User: The target is a TraB/GumN family protein, with the sequence: MRRWMLPVLFLALAALSPSAGAAPADVEVMIVGTYHMANPGRDIHNAHADDVLAPRRQRELADVAAHLARFEPTRVAVEWPADLAATRYAAYLGGTLGESRNEVVQLGFRLAKLAGLREVDGLDVEGDFPYAAVETYAKAHGQQAILADANAQVEAFVRAMQAKIDADTVADVLRFLNDPARIARDNAFYRQMLRIGAGAQQPGVDLLTDWYKRNFAICANLVQRARAGDRVVVFYGAGHAFLLRQCVQEMPGYRLVEANGYLP

The starting minibinder is: MKTKEDVYEFFASRVLRMIKNGDLPPSAVESISIFKKRVMASPLSQSQVTDHRDYLLSLDPAEFIMYVKEVQK

A model of the two together, with the target as the first chain:
Amino acid sequence: MRRWMLPVLFLALAALSPSAGAAPADVEVMIVGTYHMANPGRDIHNAHADDVLAPRRQRELADVAAHLARFEPTRVAVEWPADLAATRYAAYLGGTLGESRNEVVQLGFRLAKLAGLREVDGLDVEGDFPYAAVETYAKAHGQQAILADANAQVEAFVRAMQAKIDADTVADVLRFLNDPARIARDNAFYRQMLRIGAGAQQPGVDLLTDWYKRNFAICANLVQRARAGDRVVVFYGAGHAFLLRQCVQEMPGYRLVEANGYLP
Amino acid sequence: MKTKEDVYEFFASRVLRMIKNGDLPPSAVESISIFKKRVMASPLSQSQVTDHRDYLLSLDPAEFIMYVKEVQK
Repeated sequence: MRRWMLPVLFLALAALSPSAGAAPADVEVMIVGTYHMANPGRDIHNAHADDVLAPRRQRELADVAAHLARFEPTRVAVEWPADLAATRYAAYLGGTLGESRNEVVQLGFRLAKLAGLREVDGLDVEGDFPYAAVETYAKAHGQQAILADANAQVEAFVRAMQAKIDADTVADVLRFLNDPARIARDNAFYRQMLRIGAGAQQPGVDLLTDWYKRNFAICANLVQRARAGDRVVVFYGAGHAFLLRQCVQEMPGYRLVEANGYLP
Repeated sequence: MKTKEDVYEFFASRVLRMIKNGDLPPSAVESISIFKKRVMASPLSQSQVTDHRDYLLSLDPAEFIMYVKEVQK
């Protein structure tokens, strides 16, 4: 008698247990913030300019792709418009794309091919960035120092990233770009735009609104393509990482997966 | 598969659109002729032309604004 009730109680407890409530999220998303691997117009005097097509860098990229593949992605999404991504990925699979140093190809297409995916999702949309109005207002109202400080923070980030590129592996650069604490700090440029304006004139708010609108549109493209059970790797310029991660974290039925857990 | 003219036309088109939308000041139009002269004079391989076009495509609006300012220096 008592043993027969224990299986019923376990079934009831299993129905309430964390393992039953820990069923996979409808969609799992890894956001991989990237850097520009091509650098056209670099000074020809820079003999140390990085070449992602060099054999060492190609081995590092293969290693990154192999480690990211442990996530078992069912979709790869990239920072190109949908038609361009589709056309270029088909050419990549067919061996007709030619050489490319672009991070969409070197990371996104490499992973998608390794994972056996037939398609790559292009999520990019055009958006406005009314920076001229921000500059004009700041000059007219004595706020130029705010812009100078924000730009100095961007320049410091760019220098730190370049130092990593010069000294470290592709995986090390990606680990730097995808650290959550760094991502939060590096979003400060956009937050500083809130300081530009007063009263009925809010050019900093307008600029940030358009930045959010564009990132919501990118995220909407992701959400509208993903299906229950998908495991998505999104490759996007590191400047988008904060808002794209936030969108995934706030989306019902979605779970954010940290890229840095899948790097060599 | 991309030409230097494709690179120039993409840059010019984006600059003009961003001026129209208020992202760039009207004075940014000066960057177009400077960029054209620079690209047409550059000894680029076919893969370097393609990389240049794709690089410009990959720039965020903020990054593109900074790039335009660098061109005008």

All structures and outcomes here are computed, not measured.

Indicate whether K2I/G22R in the binder raises, lowers, or preserves binding.

Expert: It raises predicted binding, so this mutant becomes the baseline. K2I removes a positive loop charge near target R88, plausibly easing repulsion. In another binder loop, G22 only grazes the target, whereas R22 makes a backbone-to-backbone hydrogen bond with target A132. Either mutation could be responsible.

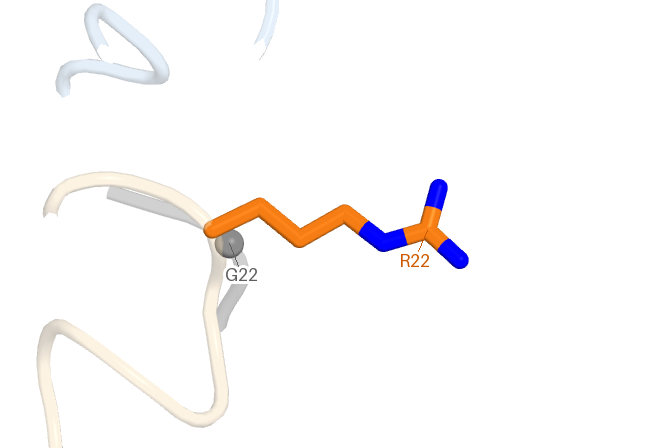
G22R, with the old residue gray and the new one orange; target residues, blue in other close-ups, are too distant to draw. In every panel, a dashed line is a polar contact in that particular model; the discussion ignores those that don't recur across predictions.

User: Suppose I introduce L59K/E63K. What happens to binding?

Expert: Predicted binding decreases sharply. Binder L59 and E63 both rest against target H36, and E63 also hydrogen-bonds to it. With two lysines, the binder cannot be placed reliably. Positive charge may suit this histidine patch poorly.

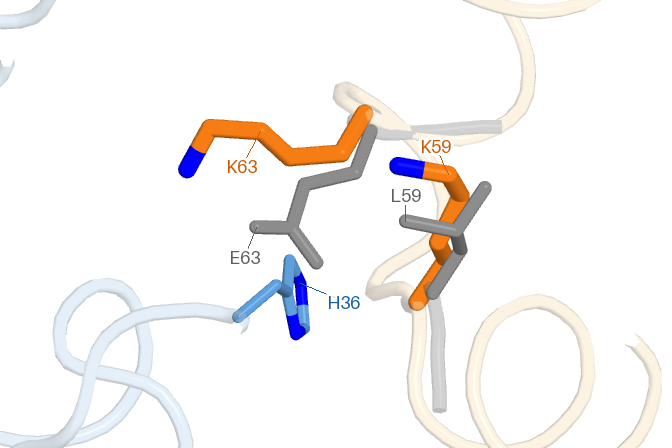
L59K/E63K, with target H36.

User: Predict the direction in which R53D/S58M shifts affinity.

Expert: Downward; predicted affinity drops. In binder helix 3, R53D removes a like charge near target R88 but gains no stable contact. S58M trades a hydrogen bond to target N102 for packing against target E79, W80, E103 and V104, while binder D54 loses contact with N102. Polar bonding may matter more here than bulk, though neither mutation is isolated.

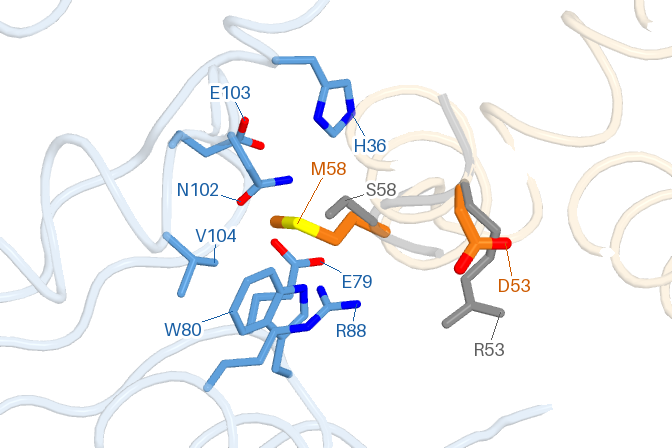
R53D/S58M, with target E79, W80, R88, N102, E103 and V104.

User: Does D23F/Y55H weaken or strengthen binding?

Expert: It greatly weakens modelled binding. Binder F23 lies against target D128, F129 and P130, but lacks D23's hydrogen bonds to the target backbone at F129 and A132. Binder N21 and R22 lose their hydrogen bonds too. Y55H keeps contact with target H36 and P40 but gives up A38. A new bond from binder S47 to target R101 apparently cannot compensate.

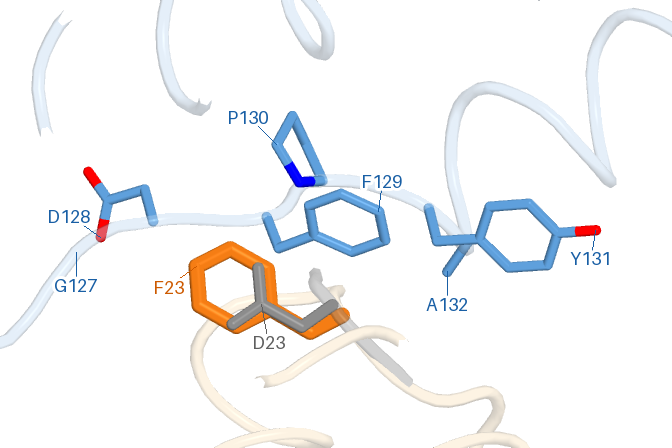
D23F, with the target stretch from G127 to A132.

User: True or false: Y55L/P61V would boost affinity.

Expert: False; expected affinity falls steeply. In the baseline, binder Y55 sits against target H36, A38 and P40, and binder P61, in helix 4, meets target F129. The mutant has no dependable binding arrangement, perhaps because it sacrifices both a broad aromatic surface and proline's rigidity.

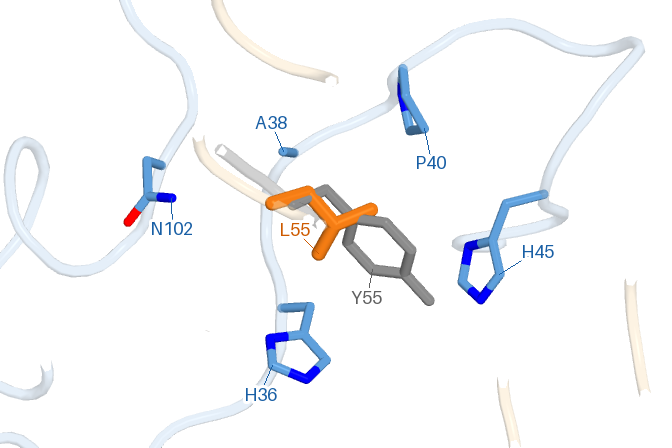
Y55L, with target H36, A38, P40, H45 and N102.

User: What happens to binding if we go with R17E/S58R?

Expert: It is predicted to get much weaker, and the binder's placement becomes uncertain. R17E puts a negative charge in helix 1 where arginine brushes target E126. S58R replaces a small hydrogen-bond partner of target N102 with a long, charged side chain. Repulsion and crowding are possible causes.

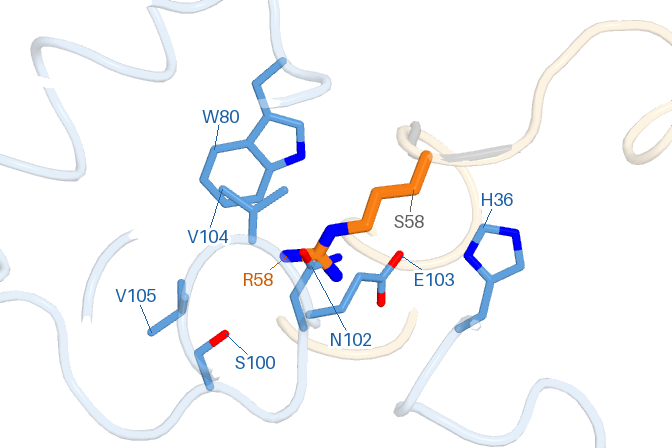
S58R laid onto the baseline pose, with target H36, W80, N102 and V104.

User: Does D23Y/K69S raise, lower, or preserve binding?

Expert: It lowers computed binding substantially. Binder Y23 hydrogen-bonds to target D128, but D23's bonds to the target backbone disappear, as does binder N21's bond to D128. K69S, in helix 4, removes a salt bridge with target E135. The loop's losses resemble those with F23, suggesting that a ring fits badly there.

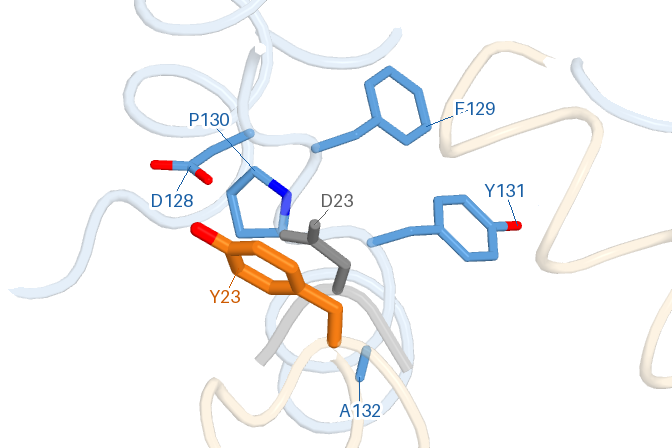
D23Y, with target D128 through A132.

User: If I introduce R38M/H52R, what happens to binding?

Expert: Predicted binding decreases. In binder helix 2, R38M exchanges glancing contact with target I44 and H45 for equally faint contact with target R42. Binder R52 settles against target P40, whereas H52 has no consistent partner in the baseline. These contacts don't explain the decline.

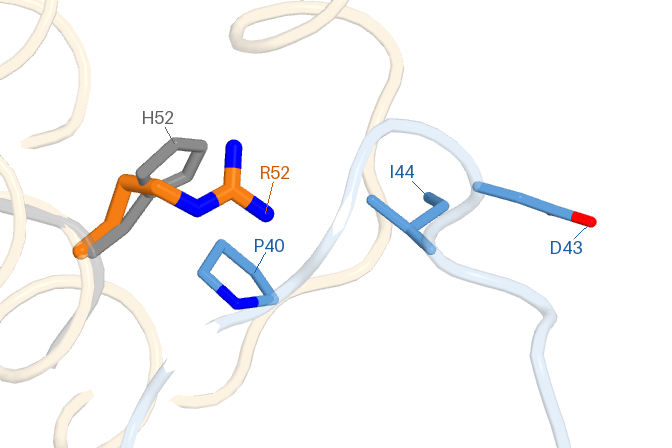
H52R, with target P40, D43 and I44.

User: Which way does R38K/A62S shift affinity?

Expert: Downward, according to the prediction. R38K loses the faint contact with target I44 and H45, while binder S62 meets target F129 just as alanine does. A hydroxyl may be less welcome against that nonpolar ring, but the contacts leave the cause open.

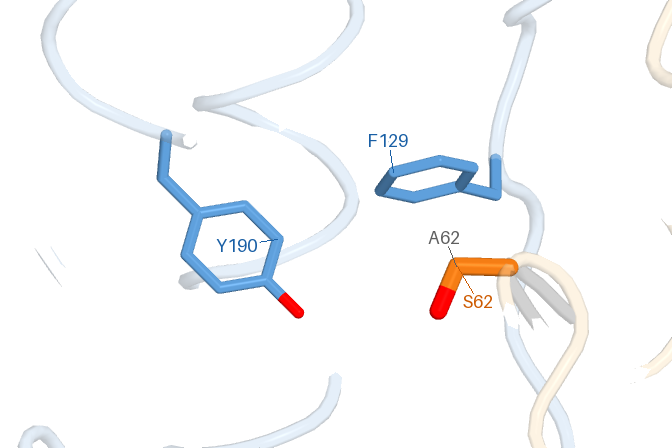
A62S, with target F129 and Y190.

User: Does R22W/D23F weaken or strengthen binding?

Expert: It weakens predicted binding severely. Binder W22 only skims target A132 and A133, and binder F23 again leans on target D128, F129 and P130. Both positions lose their hydrogen bonds to the target backbone. The bonds from binder N21 to target D128 and binder S58 to target N102 also vanish. Aromatic packing seems a poor substitute for this network.

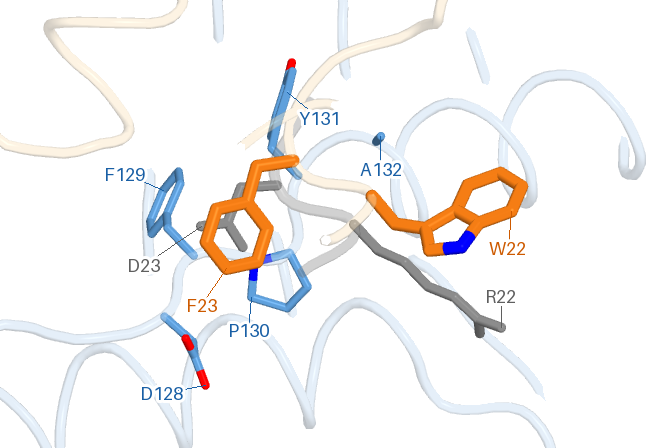
R22W/D23F, with target D128 through A132.

User: True or false: S58N/K69S would boost affinity.

Expert: True, predicted affinity goes up, and this mutant becomes the baseline. Binder N58 keeps serine's hydrogen bond to target N102 and adds bonds to target W80 and the E79 backbone. Its amide reaches farther than a hydroxyl and can both donate and accept. That probably outweighs K69S losing the salt bridge to target E135, and binder R14 approaching the like-charged target R214.

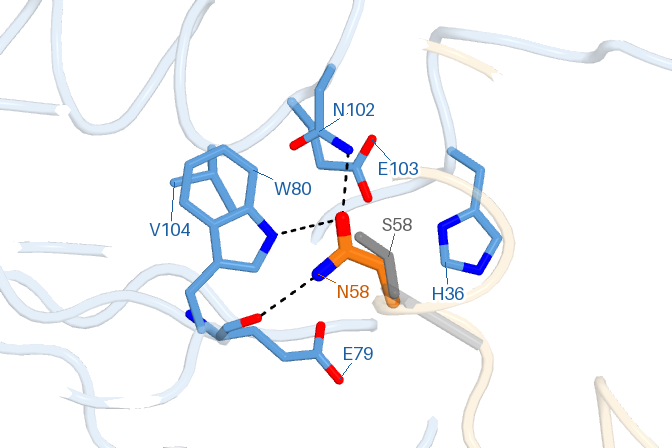
S58N, with target E79, W80 and N102.

User: What happens to binding with Y55I/E63D?

Expert: Modelled binding gets far weaker, and the binder sits differently. Binder I55 holds none of tyrosine's contacts with target H36, A38, N39 and P40. E63D gives up target H36 for contact with P40, a salt bridge with R42 and a hydrogen bond to N102. The original pair may help set the binder's orientation.

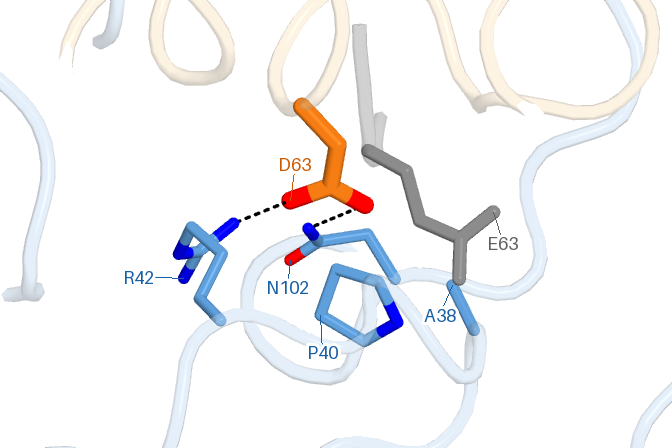
E63D, with the old binder laid onto the new pose beside target A38, P40, R42 and N102.

User: Indicate whether D23S/Q48E raises, lowers, or preserves binding.

Expert: It raises predicted binding, and both mutations join the baseline. Binder S23 retains the hydrogen bonds to the target backbone at F129 and A132 while shedding a negative charge beside target D128. Binder position 48 only brushes target R101 before and after. Reduced repulsion is a plausible explanation, though E48 could add some attraction.

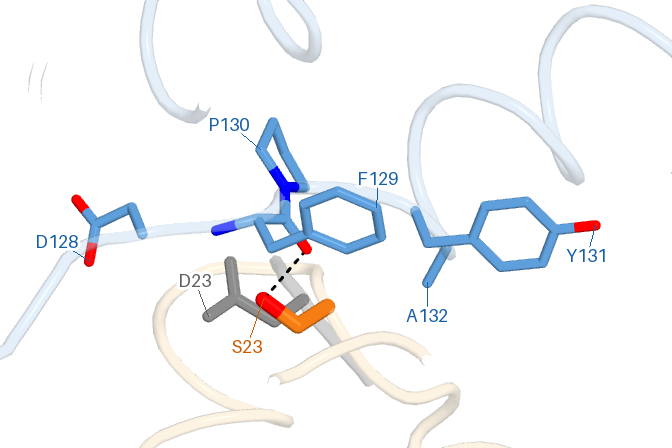
D23S, with target D128 through A132.

User: Say I introduce L57F/E63I. What happens to binding?

Expert: Expected binding decreases greatly. L57F keeps contact with target W80 and adds P81. E63I, however, loses both packing and a hydrogen bond with target H36, and scarcely reaches target V154 and V158. That loss looks the likelier cause, although the mutations aren't separated.

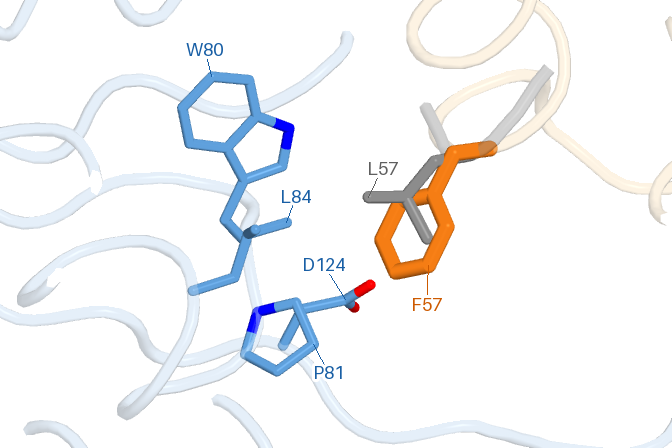
L57F, with target W80, P81, L84 and D124.

User: Predict the direction in which D54N/Y55L shifts affinity.

Expert: Downward; computed affinity drops a long way. D54N keeps its packing against target W80 and N102 but reduces the salt bridge with target R88 to a hydrogen bond. Y55L retains target H36 but loses A38 and P40. Both losses may contribute, despite added contact between binder D60 and target W211.

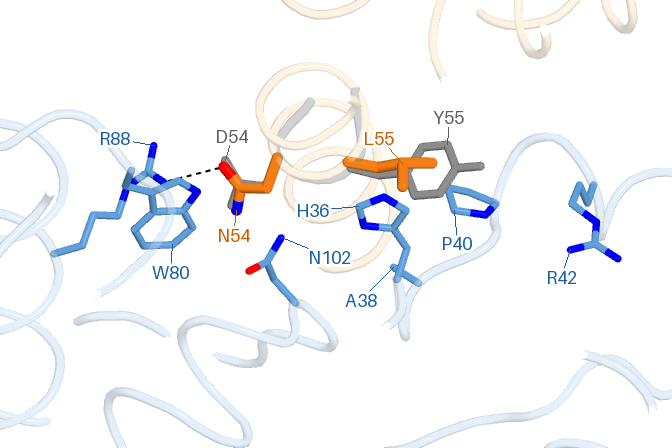
D54N/Y55L, with target H36, A38, P40, W80, R88 and N102.

User: Which design is best overall?

Expert: The one carrying K2I/G22R/D23S/Q48E/S58N/K69S. It is predicted to bind far better than the start, with a confidently modelled interface.

Its sequence is: MITKEDVYEFFASRVLRMIKNRSLPPSAVESISIFKKRVMASPLSQSEVTDHRDYLLNLDPAEFIMYVSEVQK

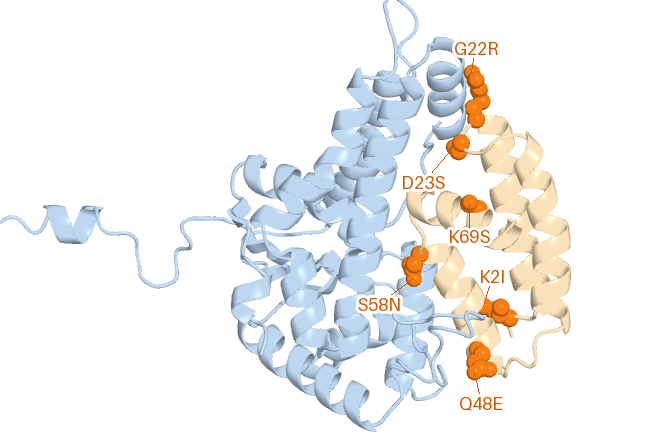
The final complex, with the target pale blue, the binder pale orange and side chains that differ from the start as orange spheres.

User: What does this target want from a binder?

Expert: The predictions favor an interface centered on binder helices 3 and 4. In helix 3, acidic D51 and D54 pair with target R101 and R88, tyrosine at 55 covers target H36, A38 and P40, and asparagine at 58 bonds to target E79, W80 and N102. Binder L57 rests on target W80, while binder L59 and a hydrogen-bonding glutamate at 63 hold target H36. Nonpolar binder P61, A62 and I65 meet target F129.

In the loop after helix 1, they favor arginine at 22 and a small, neutral, polar residue at 23, preserving hydrogen bonds to the target backbone without repelling target D128.

They disfavor mutants with aromatics at binder position 23, smaller residues at 55, long side chains at 58, or replacements for the acids at 54 and 63. Because every mutant pairs two mutations, each single-position preference remains an inference.